The target is a rhodanese domain-containing protein from Wallemia.

Target sequence: MNFVQYKDIKPLTEAPTEDKVLIDVREPNEVIQGSIPSSYNLPLSKFEHALDLDDAEFKNLYGFNNPASGNDHKRDSIFFCLSGKRAAIACDLATKRGIKNIHNYQGSYADWLANEQAREQKALD

Starting binder, a nanobody numbered sequentially along its chain: QVQLQESGGGLVQAGGSLRLSCAASGSISSDSVTTWYRQAPGKQREWVATMDSDGDAFYASSVEGRFTLSRDNAKNTVYLQMNSLKPEDTAVYYCNLFSGGEQYWGQGTQVTVSS

Modelled complex:
């Protein structure tokens, strides 16, 4: 498991690539109030069960390719939540499932909002 | 409306310790998150540590094992205990509170670590 920070996340929100996926593990009622752009929601409450789904069903429900699928040596999975706690649990669960290239966004959505607020204030000045 | 006040900064020799405080006044939701940032002259603001509403704490690799977050709920205050300080820890330290969907910032407190 590797740690990443806002500076690593911001470019992905501006130029998404298929080899990196941002995964919000918060519950849907949190996500409807806002999330990181270009991210996908896979709630921690559904995490283990979701990884056992076949690839077509996973893609249909969550909008991205199942990270537990075969041929995963090239894709980075970046987990975040509000503060980092749920993301750390998701990273541990993903590791137990044999998922590779796992990243934890330190500070998570709270950090994202703090940085975006600072950028927005600077732009208005 | 929430106001934050940082305190506890100062000048300390390398290897020393300081305890920063982030005291919040006003109405704070039960799901609040407190984060410490720091910014050295000419550098980008960097994430240091986060404490969630359950009291679980997470740290940047550069400070893990040396810095410890704690909280006094009765005082609405989060503390950052900084041990084994190094000159590269020299920065203005800022407290941020995410509460009720809003972000609040303190004014910052200077920490200077001399060699």
């Amino acid at each position: 498991m590797n740690f990443v920070q806002y500076k690593d996340i911001k470019p992905l929100t501006e130029a998404p690539t298929e080899d990196k996926v941002l995964i919000d593990v918060r519950e849907p009622n949190e996500v409807i109030q806002g999330s990181i752009p270009s991210s996908y929601n896979l709630p921690l409450s559904k995490f283990e069960h979701a990884l056992d789904l076949d690839d077509a069903e996973f893609k249909n429900l969550y909008g991205f390719n199942n990270p537990a699928s075969g041929n995963d040596h090239k894709r980075d999975s970046i987990f975040f939540c509000l503060s980092g706690k749920r993301a750390a649990i998701a990273c541990d669960l993903a590791t137990k499932r044999g998922i590779k290239n796992i990243h934890n966004y330190q500070g998570s959505y709270a950090d994202w909002l703090a940085n975006e607020q600072a950028r927005e204030q600077k732009a208005l000045d | 409306q929430v106001q934050l006040q940082e305190s506890g900064g100062g000048l300390v020799q390398a290897g020393g310790s300081l305890r920063l405080s982030c005291a919040a006044s006003g109405s704070i939701s039960s799901d609040s998150v407190t984060t410490w940032y720091r910014q050295a002259p000419g550098k980008q603001r960097e994430w240091v540590a986060t404490m969630d509403s359950d009291g679980d704490a997470f740290y940047a690799s550069s400070v893990e094992g040396r810095f410890t977050l704690s909280r006094d709920n009765a005082k609405n205050t989060v503390y950052l205990q900084m041990n084994s300080l190094k000159p590269e820890d020299t920065a203005v330290y800022y407290c941020n509170l995410f509460s009720g969907g809003e972000q609040y910032w303190g004014q910052g407190t200077q920490v200077t670590v001399s060699s």

All structures here are modeled, and every effect on binding is a computed estimate that has not been tested by experiment.

## Variant 1

The binder's Asp56, in CDR2, lies against the target's Lys85 and forms a salt bridge with it. Is predicted binding worse or better with Asp56 to Glu?

Prediction: Worse, so the starting sequence remains the working design. The variant has no reliable modeled placement on the target. Glutamate keeps the negative charge, which suggests that its extra length is the difficulty.

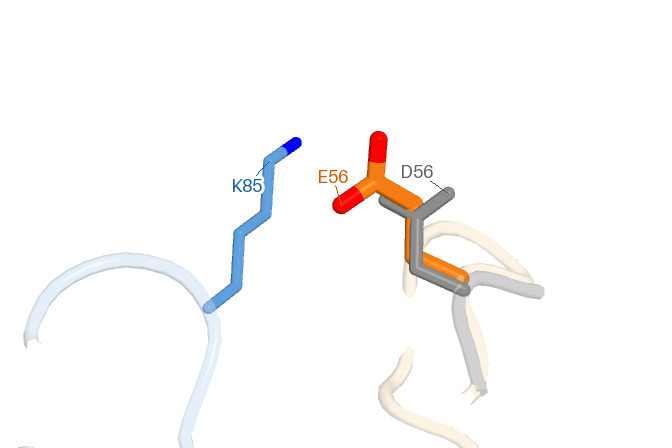
Asp56 to Glu beside the target's Lys85, with the old side chain gray, the new one orange and the target blue. Each close-up shows one of several predicted models, with close polar atoms joined by dashes; a bond that most other predictions lack is treated as absent in the text.

## Variant 2

The binder's Asp31, in CDR1, grazes the target's Leu82, while Tyr59, in CDR2, makes a backbone hydrogen bond to the target's Gln106. Do Asp31 to Gly and Tyr59 to Phe strengthen predicted binding?

Prediction: No, modeled binding gets much weaker, and the arrangement of the complex is uncertain. Glycine may loosen CDR1, or the tyrosine hydroxyl may support the binder's own structure, but the contacts do not explain the loss.

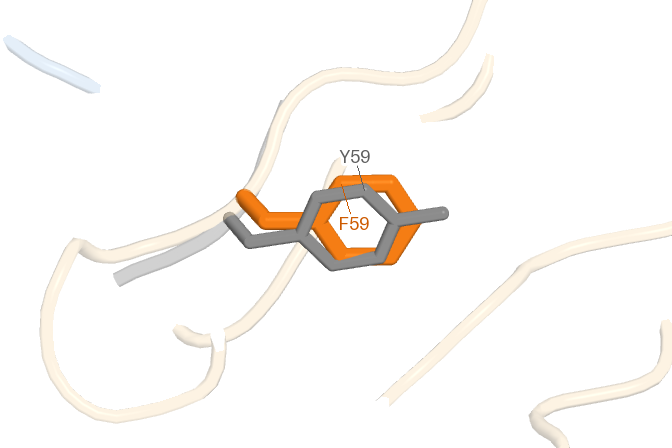
Tyr59 to Phe, with no target residue near enough to be drawn.

## Variant 3

The binder's Phe58, in CDR2, rests on the target's Gly84 and Lys85. Its Gln103, in CDR3, meets the target's helical residues Leu113, Ala114 and Gln117. How does a variant with Phe58 to Leu and Gln103 to Leu fare against the working design?

Prediction: It fares far better, and both mutations are carried forward. Leu58 keeps the contact with Gly84, and Leu103 lies against Leu113 and Gln117. A nonpolar side chain plausibly suits Leu113 better than an amide does, though either mutation could account for the gain.

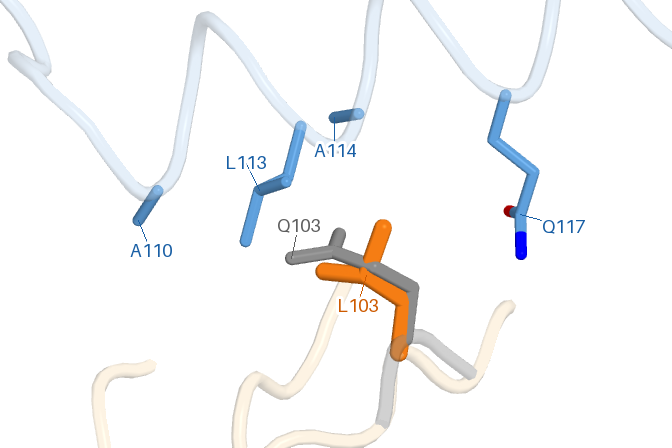
Gln103 to Leu beside the target's Ala110, Leu113, Ala114 and Gln117.

## Variant 4

The binder's Val33, in CDR1, sits against Leu82 and Ser83 in a target loop. Is predicted binding worse or better with Val33 to Tyr?

Prediction: Far worse, with no dependable bound structure. The space beside this loop probably accommodates a compact side chain but not a large aromatic ring.

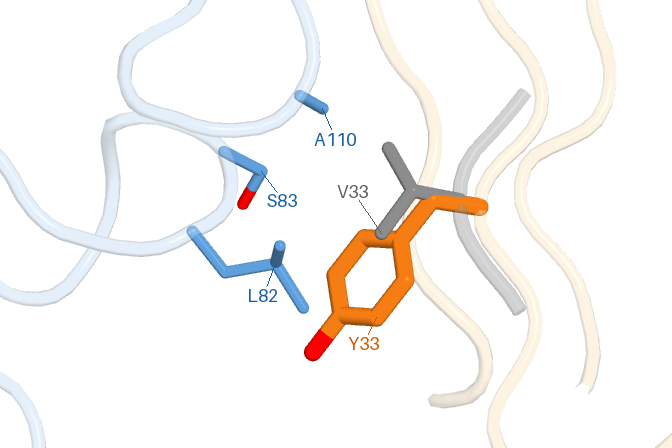
Val33 to Tyr beside the target's Leu82, Ser83 and Ala110.

## Variant 5

In the binder's CDR2, Asp52 brushes the target's Ser83 and Lys85, and Leu58 covers the target's Gly84. Do Asp52 to Gln and Leu58 to Ala strengthen predicted binding?

Prediction: No, binding is expected to be much weaker, and the binder cannot be placed with confidence. Alanine may be too short to cover Gly84, while glutamine removes a negative charge near Lys85. Either could contribute.

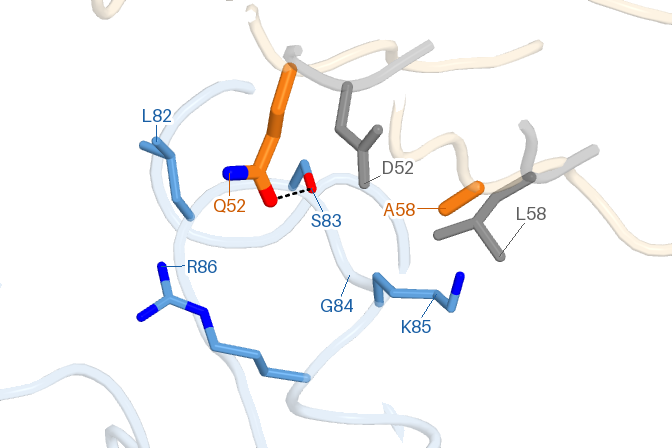
Asp52 to Gln and Leu58 to Ala along the target's Leu82 through Arg86.

## Variant 6

The binder's Asp56 pairs with the target's Lys85, and its Phe98, in CDR3, contacts the target's Leu82 and Leu113. How does a variant with Asp56 to Gln and Phe98 to Ala compare with the working design?

Prediction: It fares far worse, and no trustworthy complex emerges. Removing the ring probably leaves a hydrophobic gap between the two leucines, although the change at position 56 may also matter.

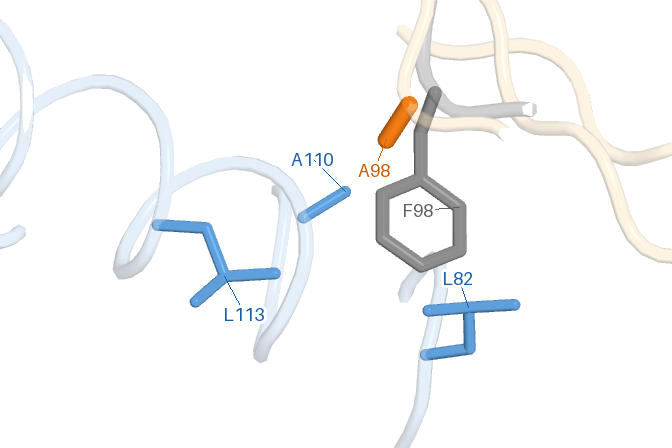
Phe98 to Ala beside the target's Leu82, Ala110 and Leu113.

## Variant 7

The binder's Val33 touches the target's Leu82 and Ser83. Is predicted binding worse or better with Val33 to Met?

Prediction: Worse. Met33 reaches the same two residues, and the binder's Leu58 even gains contacts with the target's Ser83 and Lys85, so lost contacts are not the explanation. A long, flexible side chain may be costly to fit where valine sits easily.

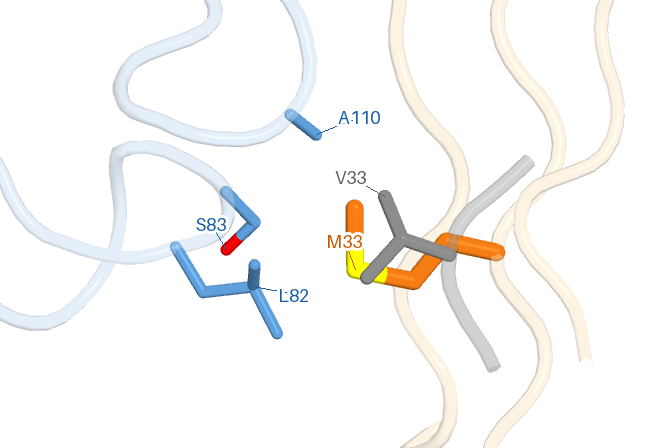
Val33 to Met near the target's Leu82, Ser83 and Ala110.

## Variant 8

In the binder's CDR3, Phe98 spans the target's Leu82 and Leu113, and Leu103 meets the target's Leu113 and Gln117. Do Phe98 to Ile and Leu103 to Trp strengthen predicted binding?

Prediction: No, computed binding weakens greatly, leaving the binder's position unclear. Both new residues are hydrophobic, so shape is the likely problem: isoleucine may underfill the ring's space, and tryptophan may crowd the helix.

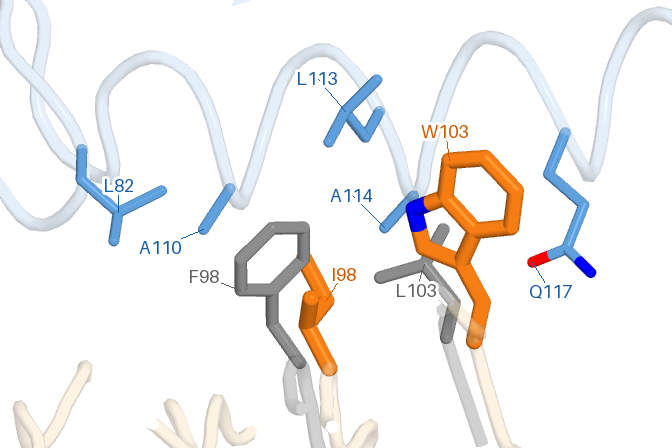
Phe98 to Ile and Leu103 to Trp with the target's Leu82, Ala110, Leu113, Ala114 and Gln117.

## Variant 9

The binder's Asp56 still forms its salt bridge with the target's Lys85, now in a design carrying Leu58 and Leu103. How does Asp56 to Glu fare in this setting?

Prediction: It fares worse. Glu56 touches Lys85 but loses the salt bridge. The extra methylene group probably puts the carboxylate out of position, so conserving a charge need not conserve its interaction.

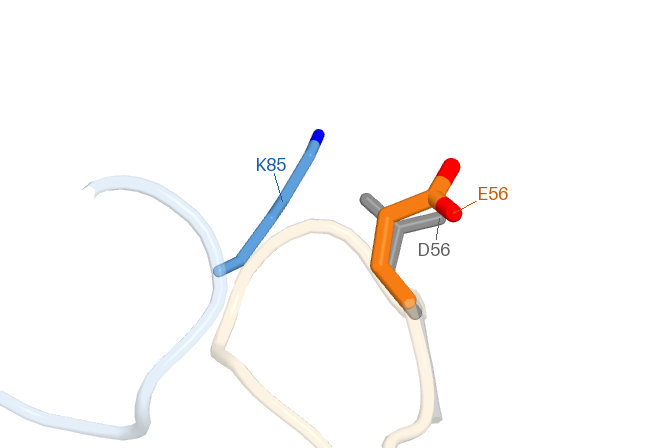
Asp56 to Glu next to the target's Lys85.

## Variant 10

The binder's Asp31 lightly touches the target's Leu82, and its Asp56 pairs with the target's Lys85. Is predicted binding worse or better with Asp31 to Leu and Asp56 to Arg?

Prediction: Far worse, and the model settles on no credible placement. Arginine would bring a long, positive side chain near Lys85, making repulsion plausible. The effect of the binder's Leu31 cannot be separated out.

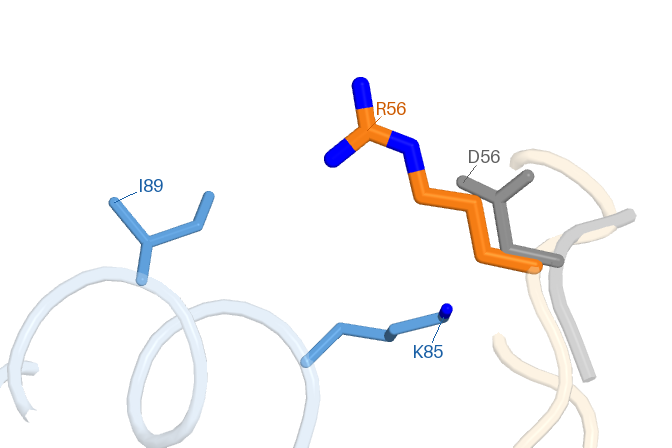
Asp56 to Arg beside the target's Lys85 and Ile89.

## Variant 11

The binder's Asp52 skims the target's Ser83 and Lys85, while its Asp56 holds the salt bridge to that lysine. Do Asp52 to Glu and Asp56 to Asn strengthen predicted binding?

Prediction: No, modeled binding is much weaker. Glu52 rests against Ser83 and hydrogen bonds to it, while Asn56 touches Lys85 without a salt bridge. The new bond apparently fails to offset some cost, perhaps the lost charge or the strain of fitting a longer residue at position 52.

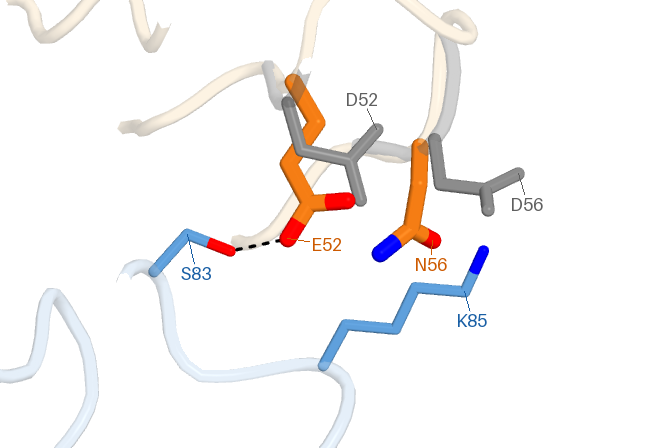
Asp52 to Glu and Asp56 to Asn beside the target's Ser83 and Lys85.

## Variant 12

The binder's Asp56 pairs with the target's Lys85, and its Leu103 lies on the target's Leu113 and Gln117. How does a variant with Asp56 to Ser and Leu103 to Ile fare?

Prediction: It fares better and becomes the working design. Ser56 touches Lys85 without a salt bridge. Ile103 keeps both helix contacts and adds the target's Ala114 and a backbone hydrogen bond to Gln117. The binder's Asp52 now nestles against the target's Ser83 and hydrogen bonds to it. Isoleucine may fit the helix more closely, and the small serine may let CDR2 settle, but neither is tested alone.

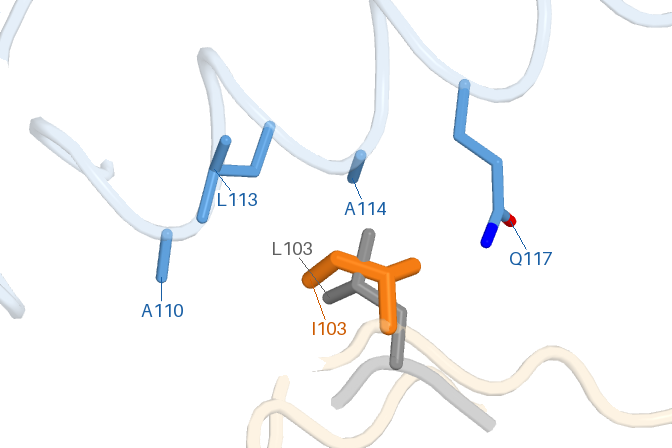
Leu103 to Ile beside the target's Ala110, Leu113, Ala114 and Gln117.

## Variant 13

The binder's Ser56 touches the target's Lys85. Its Ile103 contacts the target's Leu113, Ala114 and Gln117, with a backbone hydrogen bond to the last. Is predicted binding worse or better with Ser56 to Asn and Ile103 to Lys?

Prediction: Far worse, with no reliable picture of the contacts. A charged lysine is probably a poor match for this largely nonpolar helix face, and the asparagine may add to the loss.

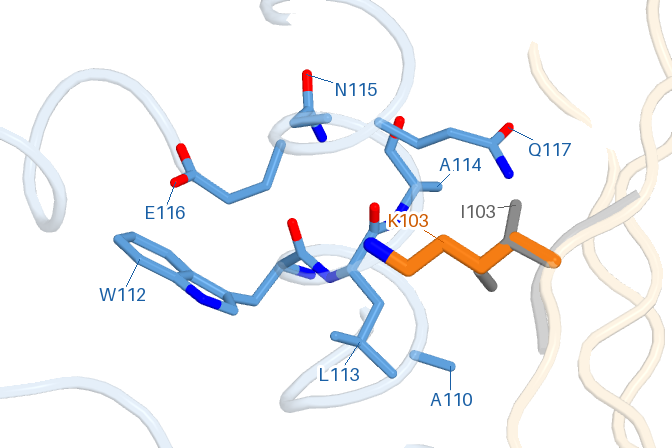
Ile103 to Lys, laid onto the working design's pose, near the target's Ala110 and Trp112 through Gln117.

## Variant 14

The binder's Asn96, at the start of CDR3, makes only a glancing contact with the target's Ala114. Does Asn96 to Thr strengthen predicted binding?

Prediction: Yes, it strengthens modeled binding and joins the working design. Thr96 has no consistent contact with the target, so the interface offers no direct explanation. Threonine favors extended backbones and may steady the base of CDR3.

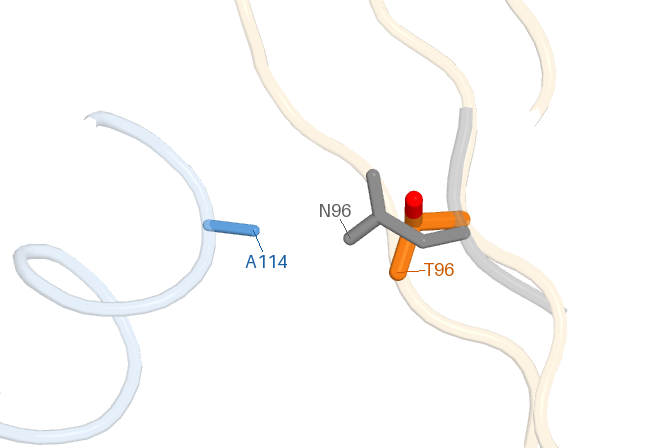
Asn96 to Thr near the target's Ala114.

## Variant 15

The binder's Ser56 now only grazes the target's Lys85, and its Gly100, in CDR3, has no lasting target contact. How does a variant with Ser56 to Asp and Gly100 to Trp fare?

Prediction: It fares about equally and is not kept. Asp56 restores the packing and salt bridge with Lys85, while Trp100 finds no steady partner. The binder's Val33 gains the target's Ala110, but its Asp52 loses both packing and hydrogen bonding with the target's Ser83. These gains and losses may cancel.

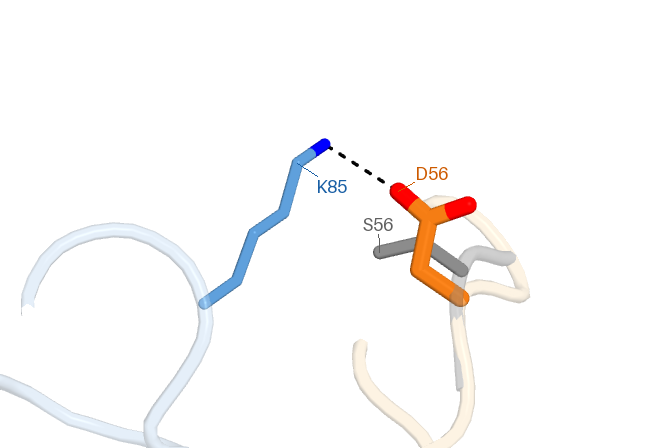
Ser56 to Asp beside the target's Lys85.

## Variant 16

The binder's Val33 sits on the target's Leu82 and Ser83, and its Leu58 on the target's Gly84. Is predicted binding worse or better with Val33 to Pro and Leu58 to Phe?

Prediction: Neither; it is about unchanged, and the working design stays. Pro33 keeps valine's contacts, probably because it is similarly compact, and Phe58 adds the target's Lys85. The binder's Asp31 now rests on Leu82 but also approaches the like charge of the target's Glu30, which may offset the extra packing.

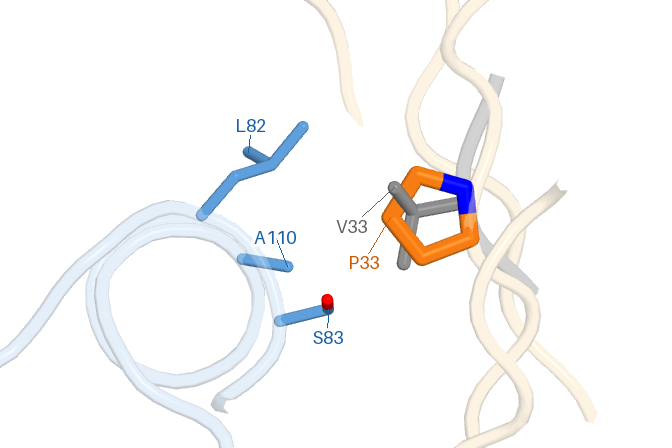
Val33 to Pro beside the target's Leu82, Ser83 and Ala110.

## Variant 17

The binder's Asp31 brushes the target's Leu82, and its Phe98 lies against the target's Leu82 and Leu113. Do Asp31 to Asn and Phe98 to Pro strengthen predicted binding?

Prediction: No, binding is expected to be much weaker. Asn31 still only brushes Leu82, and Pro98 scarcely reaches the target's Leu82, Ala110 and Leu113, though the binder's Asp54 gains packing against the target's Lys85. Lost hydrophobic contact or a distorted CDR3 backbone could explain the result, but proline's effect is not isolated.

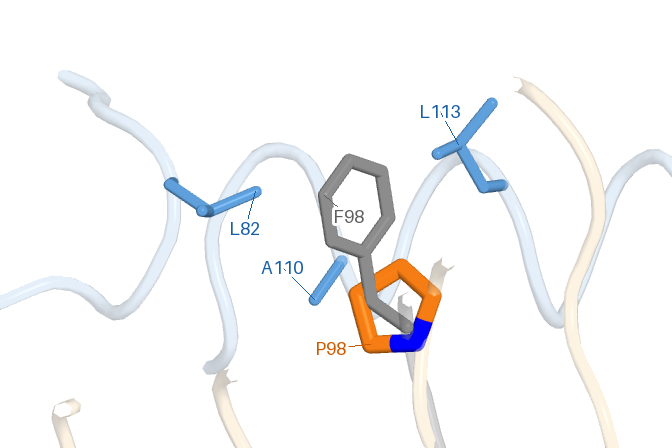
Phe98 to Pro beside the target's Leu82, Ala110 and Leu113.

## Variant 18

The binder's Phe98 bridges the target's Leu82 and Leu113. Its Ile103 now contacts the target's Ala110, Leu113, Ala114 and Gln117, with the backbone hydrogen bond to Gln117. How does a variant with Phe98 to Val and Ile103 to Phe fare?

Prediction: It fares far worse. Val98 touches both leucines and Ala110, and the binder's Asp54 gains packing against the target's Lys85. Phe103, however, loses Ala110 and the hydrogen bond. The aromatic and branched side chains apparently cannot trade places, perhaps because doing so shifts CDR3 against the helix.

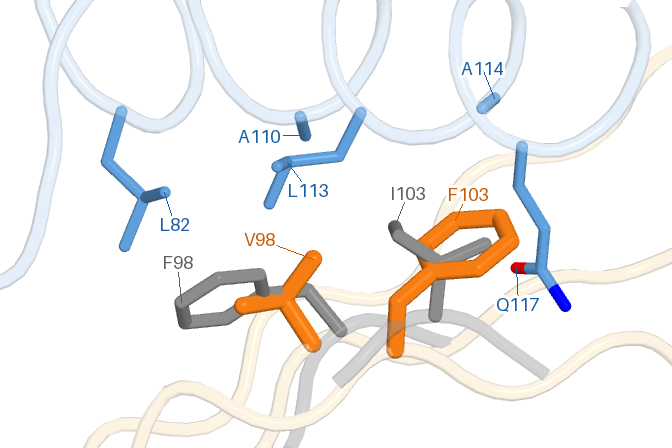
Phe98 to Val and Ile103 to Phe with the target's Leu82, Ala110, Leu113, Ala114 and Gln117.

## The final design

The best design overall is variant 14, which carries Asp56 to Ser, Phe58 to Leu, Asn96 to Thr and Gln103 to Ile. It is predicted to bind far better than the starting nanobody, and its interface is modeled with confidence.

Final sequence: QVQLQESGGGLVQAGGSLRLSCAASGSISSDSVTTWYRQAPGKQREWVATMDSDGSALYASSVEGRFTLSRDNAKNTVYLQMNSLKPEDTAVYYCTLFSGGEIYWGQGTQVTVSS

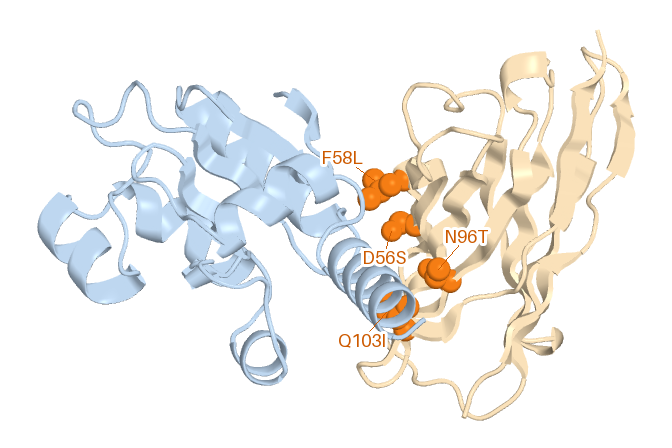
The final complex, with the target pale blue, the binder pale orange and the side chains that differ from the start as orange spheres.

## What this target wants

The predictions favor a binder that covers both the target's loop from Leu82 to Gly84 and its helix face from Ala110 to Gln117 with closely fitting nonpolar side chains. The binder's Phe98 links the two surfaces, and every variant replacing it fares far worse, although each carries a second mutation. Binder position 103 appears to suit an aliphatic residue, with isoleucine in the best design. Nearby, threonine is favored over asparagine at position 96 despite making no steady contact.

Along the target's loop, the models favor a compact binder residue such as valine at position 33, and leucine or phenylalanine at 58 over the target's Gly84. Short polar residues complete this side: the binder's Asp52 hydrogen bonds to the target's Ser83, and its Asp54 forms a salt bridge with the target's Lys85. Serine and aspartate both appear acceptable at position 56, so a second salt bridge seems optional.

The binder's framework also carries part of the modeled interface, though these positions are never varied. Its Tyr37, Arg45 and Trp105 hydrogen bond to the target's Asp111, Asn115 and Gln117, respectively, and its Trp47 rests on the target's Gln106 and Gly107.

The predictions argue most directly against long or bulky residues at binder position 33 and glutamate at 56. With less certainty, because the mutations come in pairs, they disfavor longer residues at 52, arginine or amides at 56, alanine at 58, loss of the ring at 98, and lysine or aromatic residues at 103.